Student: The target is a fungal magnesium-dependent phosphatase-1, with this sequence: MPKLIAFDLDYTLWDLWIDTHVTGPLHRNKNTLNEVRDRHNDVICFYKQVPDILHRIRDAGVTIAAVSRTCAPNLARQALSLLLVPPKRGDADGKVLKAESFFDEMEIYPGSKLKHFKKIHERTGIPYDEMLFFDDEHRNSEVESLGVTFCLVRNGMDLQTFEKGLAEWRSRHPVKVVEDPAGDADD

The starting design is a helical minibinder of 63 residues: MLEKIIEDILDQFRRFLKFLYEYVKEVLGSKLSHHEKRDLIKRVAKRAWKRFQNDVKDILEDN

Co-folded model of the target and the binder:
């Protein structure tokens, strides 16, 4: 596992462009899971498998970041503050958490994502080569110039895409040989 | 090989057209009134065009 996994928002975690389709303010009907609505009652929700992915990353103790260049940063933050993440599969009595509680880092504002990742690096001290980034736009692969592993999302985040990104990161970061008194080596 | 700038702009334009086509199709198939459909399409099309303009500006400033 990398030390940080970052996600774009639009067409990566939810099936829309929040600065285009959505008109604020946003609201949630009481405790409805994975559903927020805008002024016109249009739905914002995570892709079906996103909750399980978020739980899996958090349970592994890995830092989760939101990295978005949306022109509507306040709407994006509001959506994350209102969305309720379903409990882990098989734990129906588990605690229901706000989506924002999963994101240890948030960089949500227009512009090249090089700036977003530089700020995360400066704030966390996490090396770029310990960062895995999922995004639906190929142009954002420019973050690889910093050492971040980029994984293109084609049809929204799902478990298959998540495993593909992990495998790509592992292939670039083979297990390093550790010097110790026993002299064990494995690479 | 085509310049990276041109290809990036064309890619953003294709994304704009795809988004607009899918959104208009959804709205026209809805139970909304004629006036509601027109107002939604006009508003969202204007926002999508502004998003495309910002994407072009970003591409030009990055190169």
């Amino acid at each position: 596992m990398p030390k940080l996994i970052a996600f774009d928002l639009d067409y990566t975690l939810w099936d829309l462009w929040i600065d285009t389709h959505v008109t604020g303010p946003l609201h949630r009907n009481k405790n409805t899971l994975n559903e927020v609505r805008d002024r016109h009652n249009d739905v914002i929700c995570f892709y079906k498998q996103v909750p399980d992915i978020l739980h899996r990353i958090r349970d592994a103790g890995v830092t989760i970041a939101a990295v978005s260049r949306t022109c509507a940063p306040n709407l994006a933050r509001q959506a994350l503050s209102l969305l309720l993440v379903p409990p882990k599969r098989g734990d129906a009595d588990g605690k229901v958490l706000k989506a924002e509680s999963f994101f240890d880092e948030m960089e949500i504002y227009p512009g090249s994502k090089l700036k977003h990742f530089k700020k995360i690096h400066e704030r966390t001290g996490i090396p770029y080569d310990e960062m895995l980034f999922f995004d639906d736009e190929h142009r954002n692969s420019e973050v690889e110039s910093l050492g971040v592993t980029f994984c293109l999302v084609r049809n929204g985040m799902d478990l298959q895409t998540f495993e593909k990104g992990l495998a790509e990161w592992r292939s670039r970061h083979p297990v390093k040989v550790v010097e110790d008194p026993a002299g064990d080596a494995d690479d | 090989m085509l310049e990276k700038i041109i290809e990036d702009i064309l890619d953003q334009f294709r994304r704009f057209l795809k988004f607009l086509y899918e959104y208009v199709k959804e709205v026209l198939g809805s139970k909304l009134s004629h006036h509601e459909k027109r107002d939604l399409i006009k508003r969202v099309a204007k926002r999508a065009w502004k998003r495309f303009q910002n994407d072009v500006k970003d591409i030009l400033e990055d190169n």

Where does it sit?

Tutor: Its two helices lie against a site made mostly of loops, including the target's W17 to T23, H40 and the charged stretch around D136, E137 and R139. All the structures and changes in binding we discuss are computed, not measured.

Student: The first candidate is R47H. The binder's R47, in helix 2, rests against the target's T20 and hydrogen-bonds to T23 and the backbone of V22. Does the variant gain or lose affinity?

Tutor: It is predicted to lose affinity, and it cannot be placed reliably on the target. Histidine is probably too short to replace arginine's hydrogen bonds along that loop. The starting design remains the running best.

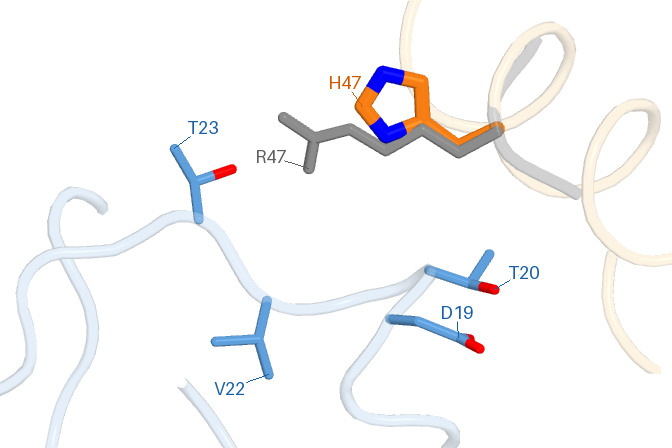
R47H, overlaid on the earlier design's pose near target D19, T20, V22 and T23, with the old side chain gray, the new one orange and target residues blue. Only one of the repeated predictions is pictured each time, with dashes for its possible hydrogen bonds; the description keeps to bonds found in a majority of the models.

Student: L40, in helix 2, touches the target's H40. Does L40K affect binding?

Tutor: It seems to: predicted binding improves. K40 forms a salt bridge with the target's D42, while the binder's R43 now lies against H40. The likely gain is a charge pair that leucine cannot offer. This becomes the running best.

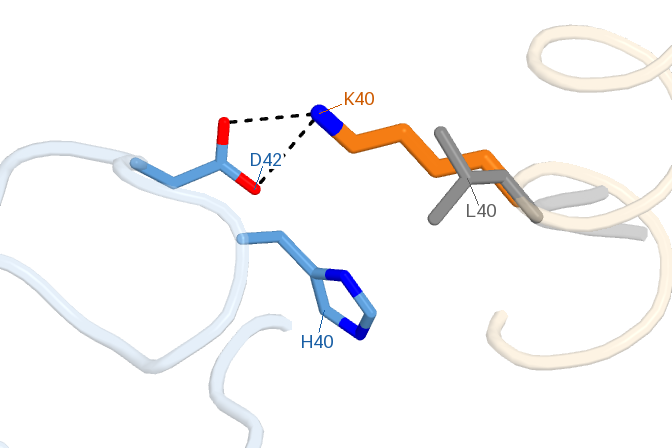
L40K beside target H40 and D42.

Student: R15, in helix 1, lies against the target's E137 and forms salt bridges with it and D136. Is R15H better, worse or the same?

Tutor: About the same, by prediction. H15 loses the salt bridges but sits against the target's W17 and E137, so ring packing may make up for the lost charge. The swap is not kept.

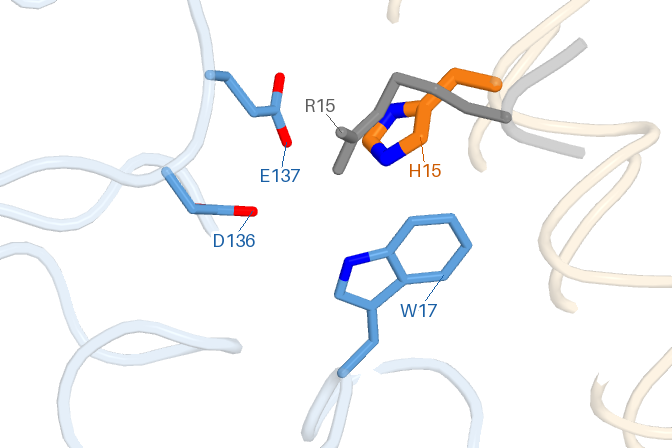
R15H with target W17, D136 and E137.

Student: Y23, in helix 1, leans on the target's H21, and R47 holds T20, V22 and T23. Does Y23V/R47I gain or lose affinity?

Tutor: It loses a great deal of predicted affinity, and its placement is uncertain. Valine has less reach than tyrosine, and isoleucine's side chain cannot hydrogen-bond. Either could be responsible, though the earlier R47H result makes position 47 a suspect. Neither swap stays.

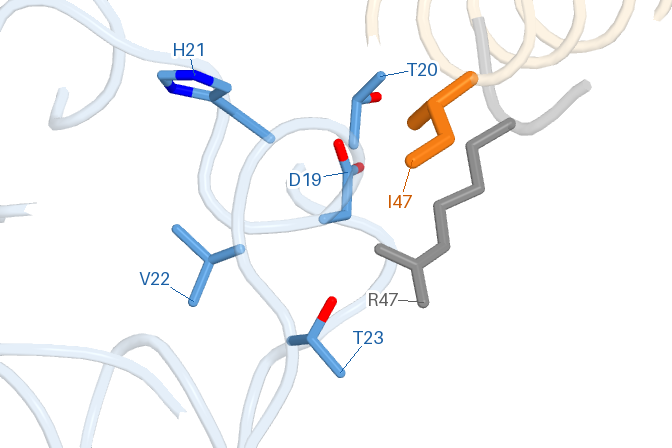
R47I, one of the two swaps, near target D19 through T23.

Student: R43, in helix 2, lies against the target's H40. Does R43E change binding?

Tutor: It appears to: modelled binding weakens. E43 makes no lasting contact with the target. Glutamate is shorter, and its negative charge may be unwelcome in a region that includes the target's D42. R43 stays.

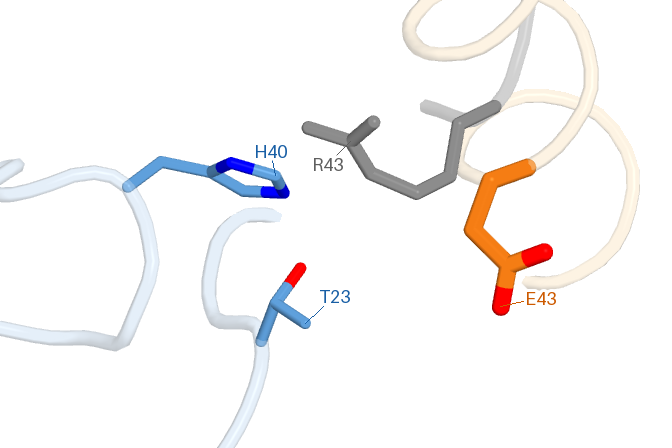
R43E with target T23 and H40.

Student: R43P replaces that same arginine against H40. Is it better, worse or the same?

Tutor: Worse, in the prediction. P43 has no consistent target contact, though the binder's R51 picks up packing against the target's D19. Proline can disturb a helix, but the simplest reading of both swaps is that losing the H40 contact is costly. The running best is unchanged.

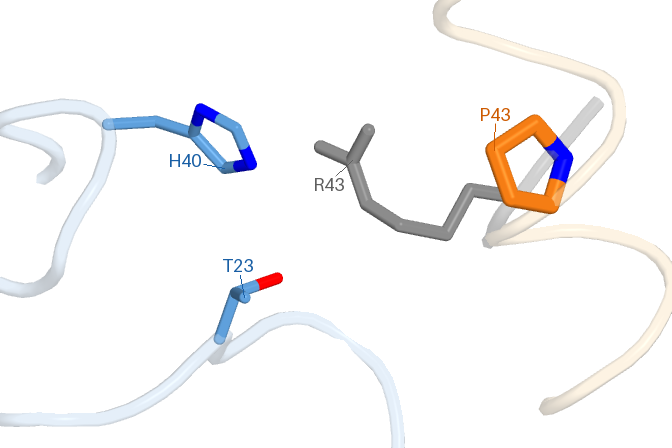
R43P with target T23 and H40.

Student: In helix 2, R51 touches the target's W17 and forms a salt bridge with D19, while D58 forms one with the target's R69. Does R51H/D58E gain or lose affinity?

Tutor: It gains predicted affinity. H51 nestles against W17 and D19 and hydrogen-bonds to D19. E58 keeps the R69 bridge and adds a hydrogen bond to the backbone of the target's G111, plausibly through its extra length. The binder's D55 also ends up near the like-charged target E137. We cannot credit either swap alone, and both join L40K in the running best.

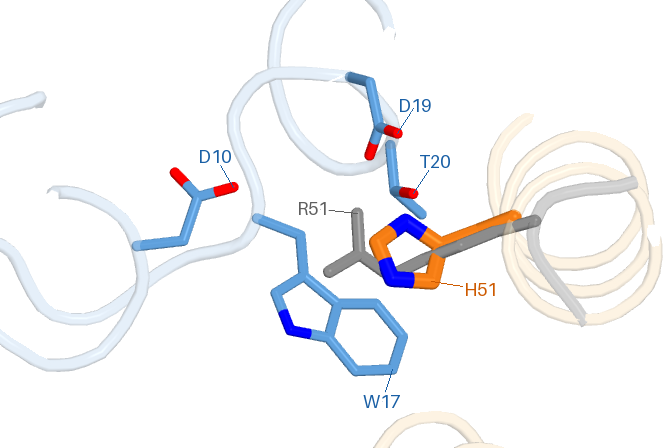
R51H, one of the two swaps, among target D10, W17, D19 and T20.

Student: Q12, in helix 1, only grazes the target's E137 and R139. Does Q12K affect binding?

Tutor: It seems to: computed binding weakens. K12 forms a salt bridge with E137, and the binder's E58 gains one with R139, but the lysine also sits near R139's positive charge. That repulsion may outweigh the new pairs, so a salt bridge has to be judged with its neighbours. Q12 stays.

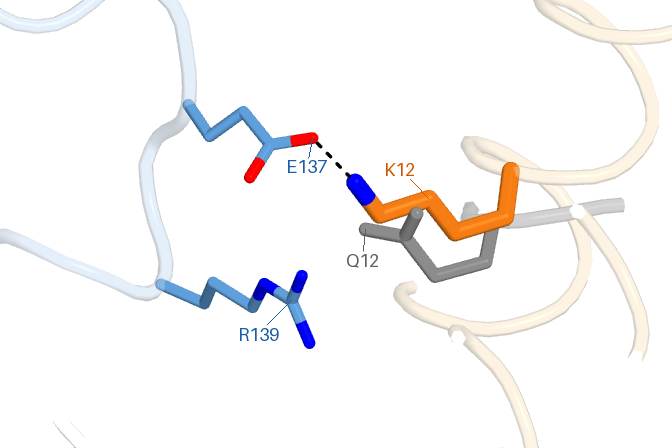
Q12K beside target E137 and R139.

Student: V44, in helix 2, just brushes the target's T20, and E58 bonds to R69 and the G111 backbone. Is V44L/E58K better, worse or the same?

Tutor: Far worse, as predicted, with no trustworthy bound arrangement. Lysine would put a positive charge where an acid pairs with R69, which is a plausible cause. The larger leucine might also crowd the loop, and this candidate cannot separate the two. Both are dropped.

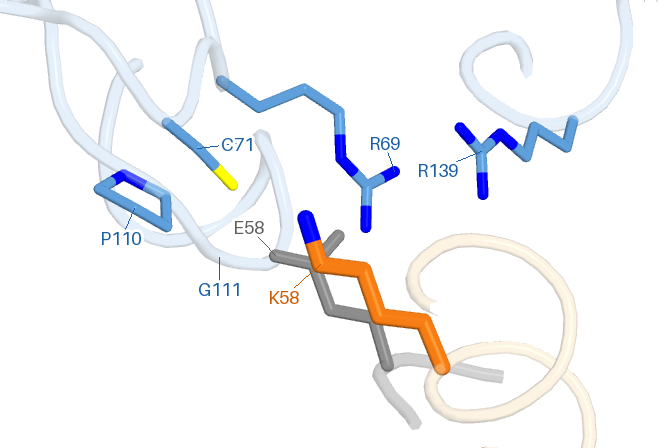
E58K, one of the two swaps, near target R69, C71, P110, G111 and R139.

Student: R47 holds the target's T20, V22 and T23, while H51 touches W17 and bonds to D19. Does R47Y/H51I gain or lose affinity?

Tutor: The predicted loss is large, and the binder's position becomes uncertain. Tyrosine probably cannot reproduce arginine's hydrogen bonds, and isoleucine has none to offer D19. The pair alone doesn't tell us how to divide the blame. The running best stands.

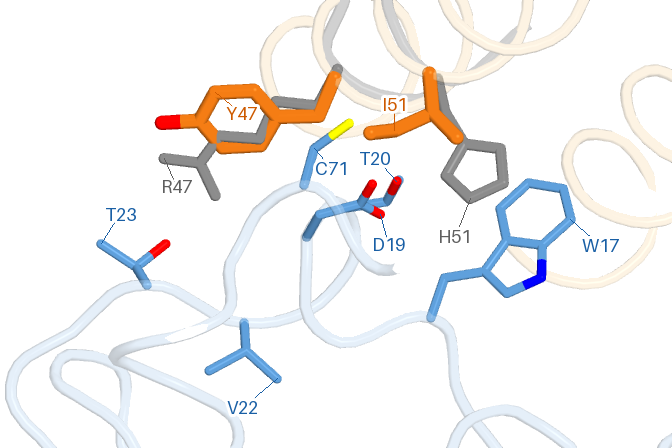
R47Y/H51I, overlaid on the earlier design's pose near target W17, D19, T20, V22, T23 and C71.

Student: H51Y puts a different ring in place of the histidine that meets W17 and D19. Does it affect binding?

Tutor: It seems to: predicted binding weakens sharply, and no dependable placement emerges. Arginine and histidine both offer nitrogen donors to D19, and arginine can bend to fit. Tyrosine's long, rigid ring may crowd the site or hold its hydroxyl in the wrong place. H51 stays.

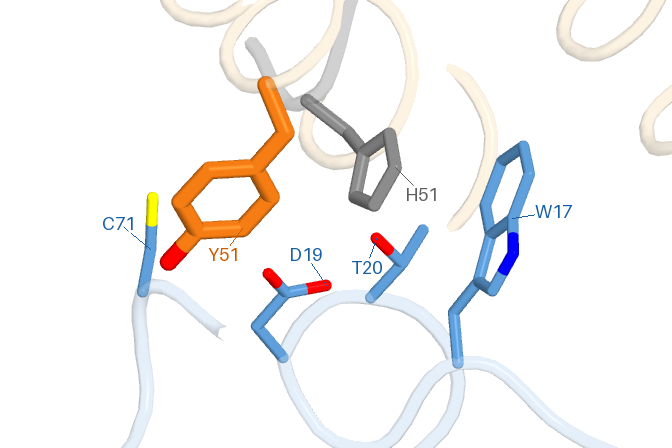
H51Y near target W17, D19, T20 and C71.

Student: F19, in helix 1, rests on the target's W17 and T20. Is F19V better, worse or the same?

Tutor: Far better, the prediction says. V19 fits against the target's Y11 and W17. Elsewhere, the binder's Q12 gains a hydrogen bond to E137, V44 settles against H21, and E58 adds a salt bridge with R139. Gains spread over both helices suggest that the smaller side chain lets the whole binder seat more closely. F19V joins the running best.

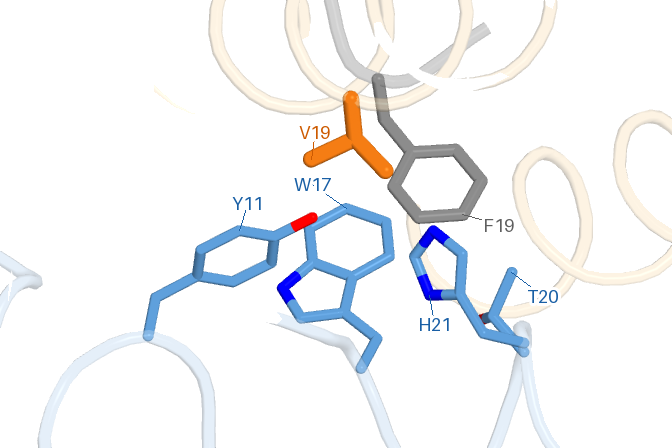
F19V among target Y11, W17, T20 and H21.

Student: With V19 now against Y11 and W17, does V19H gain or lose affinity?

Tutor: Neither; predicted affinity is about conserved. H19 touches the same two residues, although the binder's R15 loses its contact with W17. Histidine is polar but smaller than phenylalanine, so size may matter more here than hydrophobicity. The running best keeps valine.

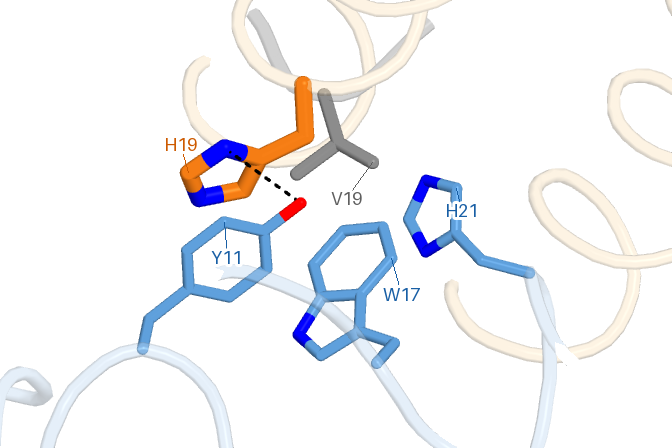
V19H near target Y11, W17 and H21.

Student: H51 still touches W17 and hydrogen-bonds to D19. Does H51I on its own affect binding?

Tutor: It appears to: modelled binding is much weaker, and the binder has no reliable position. So this swap is damaging even with R47 intact. Isoleucine is no bulky ring, which suggests that a well-placed donor for D19 matters as well as fit. It is not kept.

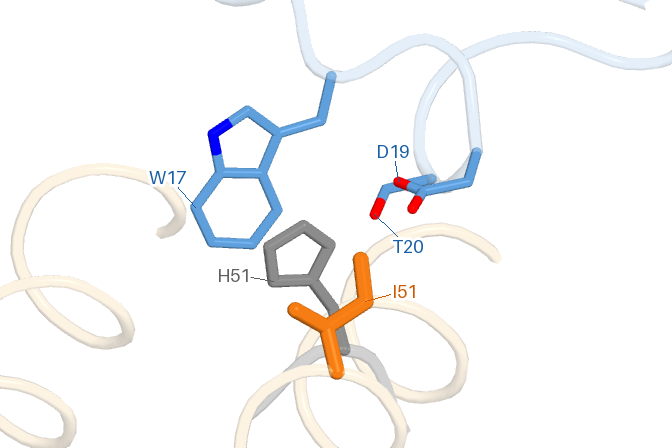
H51I near target W17, D19 and T20.

Student: R43 still lies against the target's H40. Is R43E better, worse or the same in the present running best?

Tutor: Worse, by prediction. E43 again finds no stable partner, and the binder's V44 loses its contact with H21. R47 gains hydrogen bonds to the backbone of the target's D19 and T20, but these apparently don't compensate. The arginine seems useful in both backgrounds, and it stays.

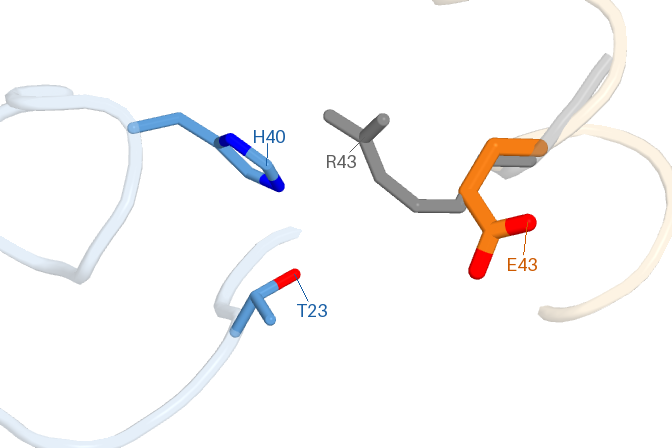
R43E in this background, with target T23 and H40.

Student: Which design is the best overall?

Tutor: The one carrying F19V/L40K/R51H/D58E. It is predicted to bind far better than the start, with a confidently modelled interface. Its sequence is: MLEKIIEDILDQFRRFLKVLYEYVKEVLGSKLSHHEKRDKIKRVAKRAWKHFQNDVKEILEDN

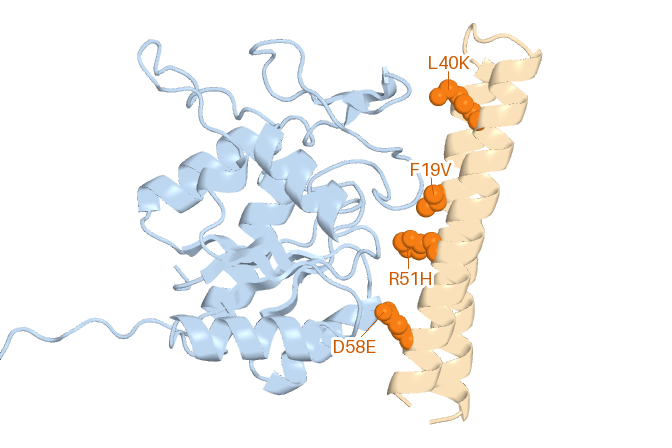
The whole final complex, with the target pale blue, the binder pale orange and the side chains that differ from the start as orange spheres.

Student: What does this target want from a binder?

Tutor: The predictions favor a firm hold on the target's W17 to T23 loop. That means arginine at binder position 47 to hydrogen-bond to V22 and T23, and histidine at 51 to meet W17 and D19. At 19 they favor a modest side chain, valine or histidine, against Y11 and W17.

Around that centre, they favor lysine at 40 for the target's D42 and arginine at 43 against H40. An acid at 58 suits R69, with glutamate also reaching G111 and R139, though it is never tested alone. Neutral glutamine suits 12, between opposite charges, and 15 accepts arginine or histidine. The binder's Y23 and V44 touch H21 and its D55 pairs with R139, but no candidate isolates their contributions.

The predictions argue against replacing R47, and against tyrosine or isoleucine at 51, phenylalanine at 19, glutamate or proline at 43, lysine at 12 and probably lysine at 58.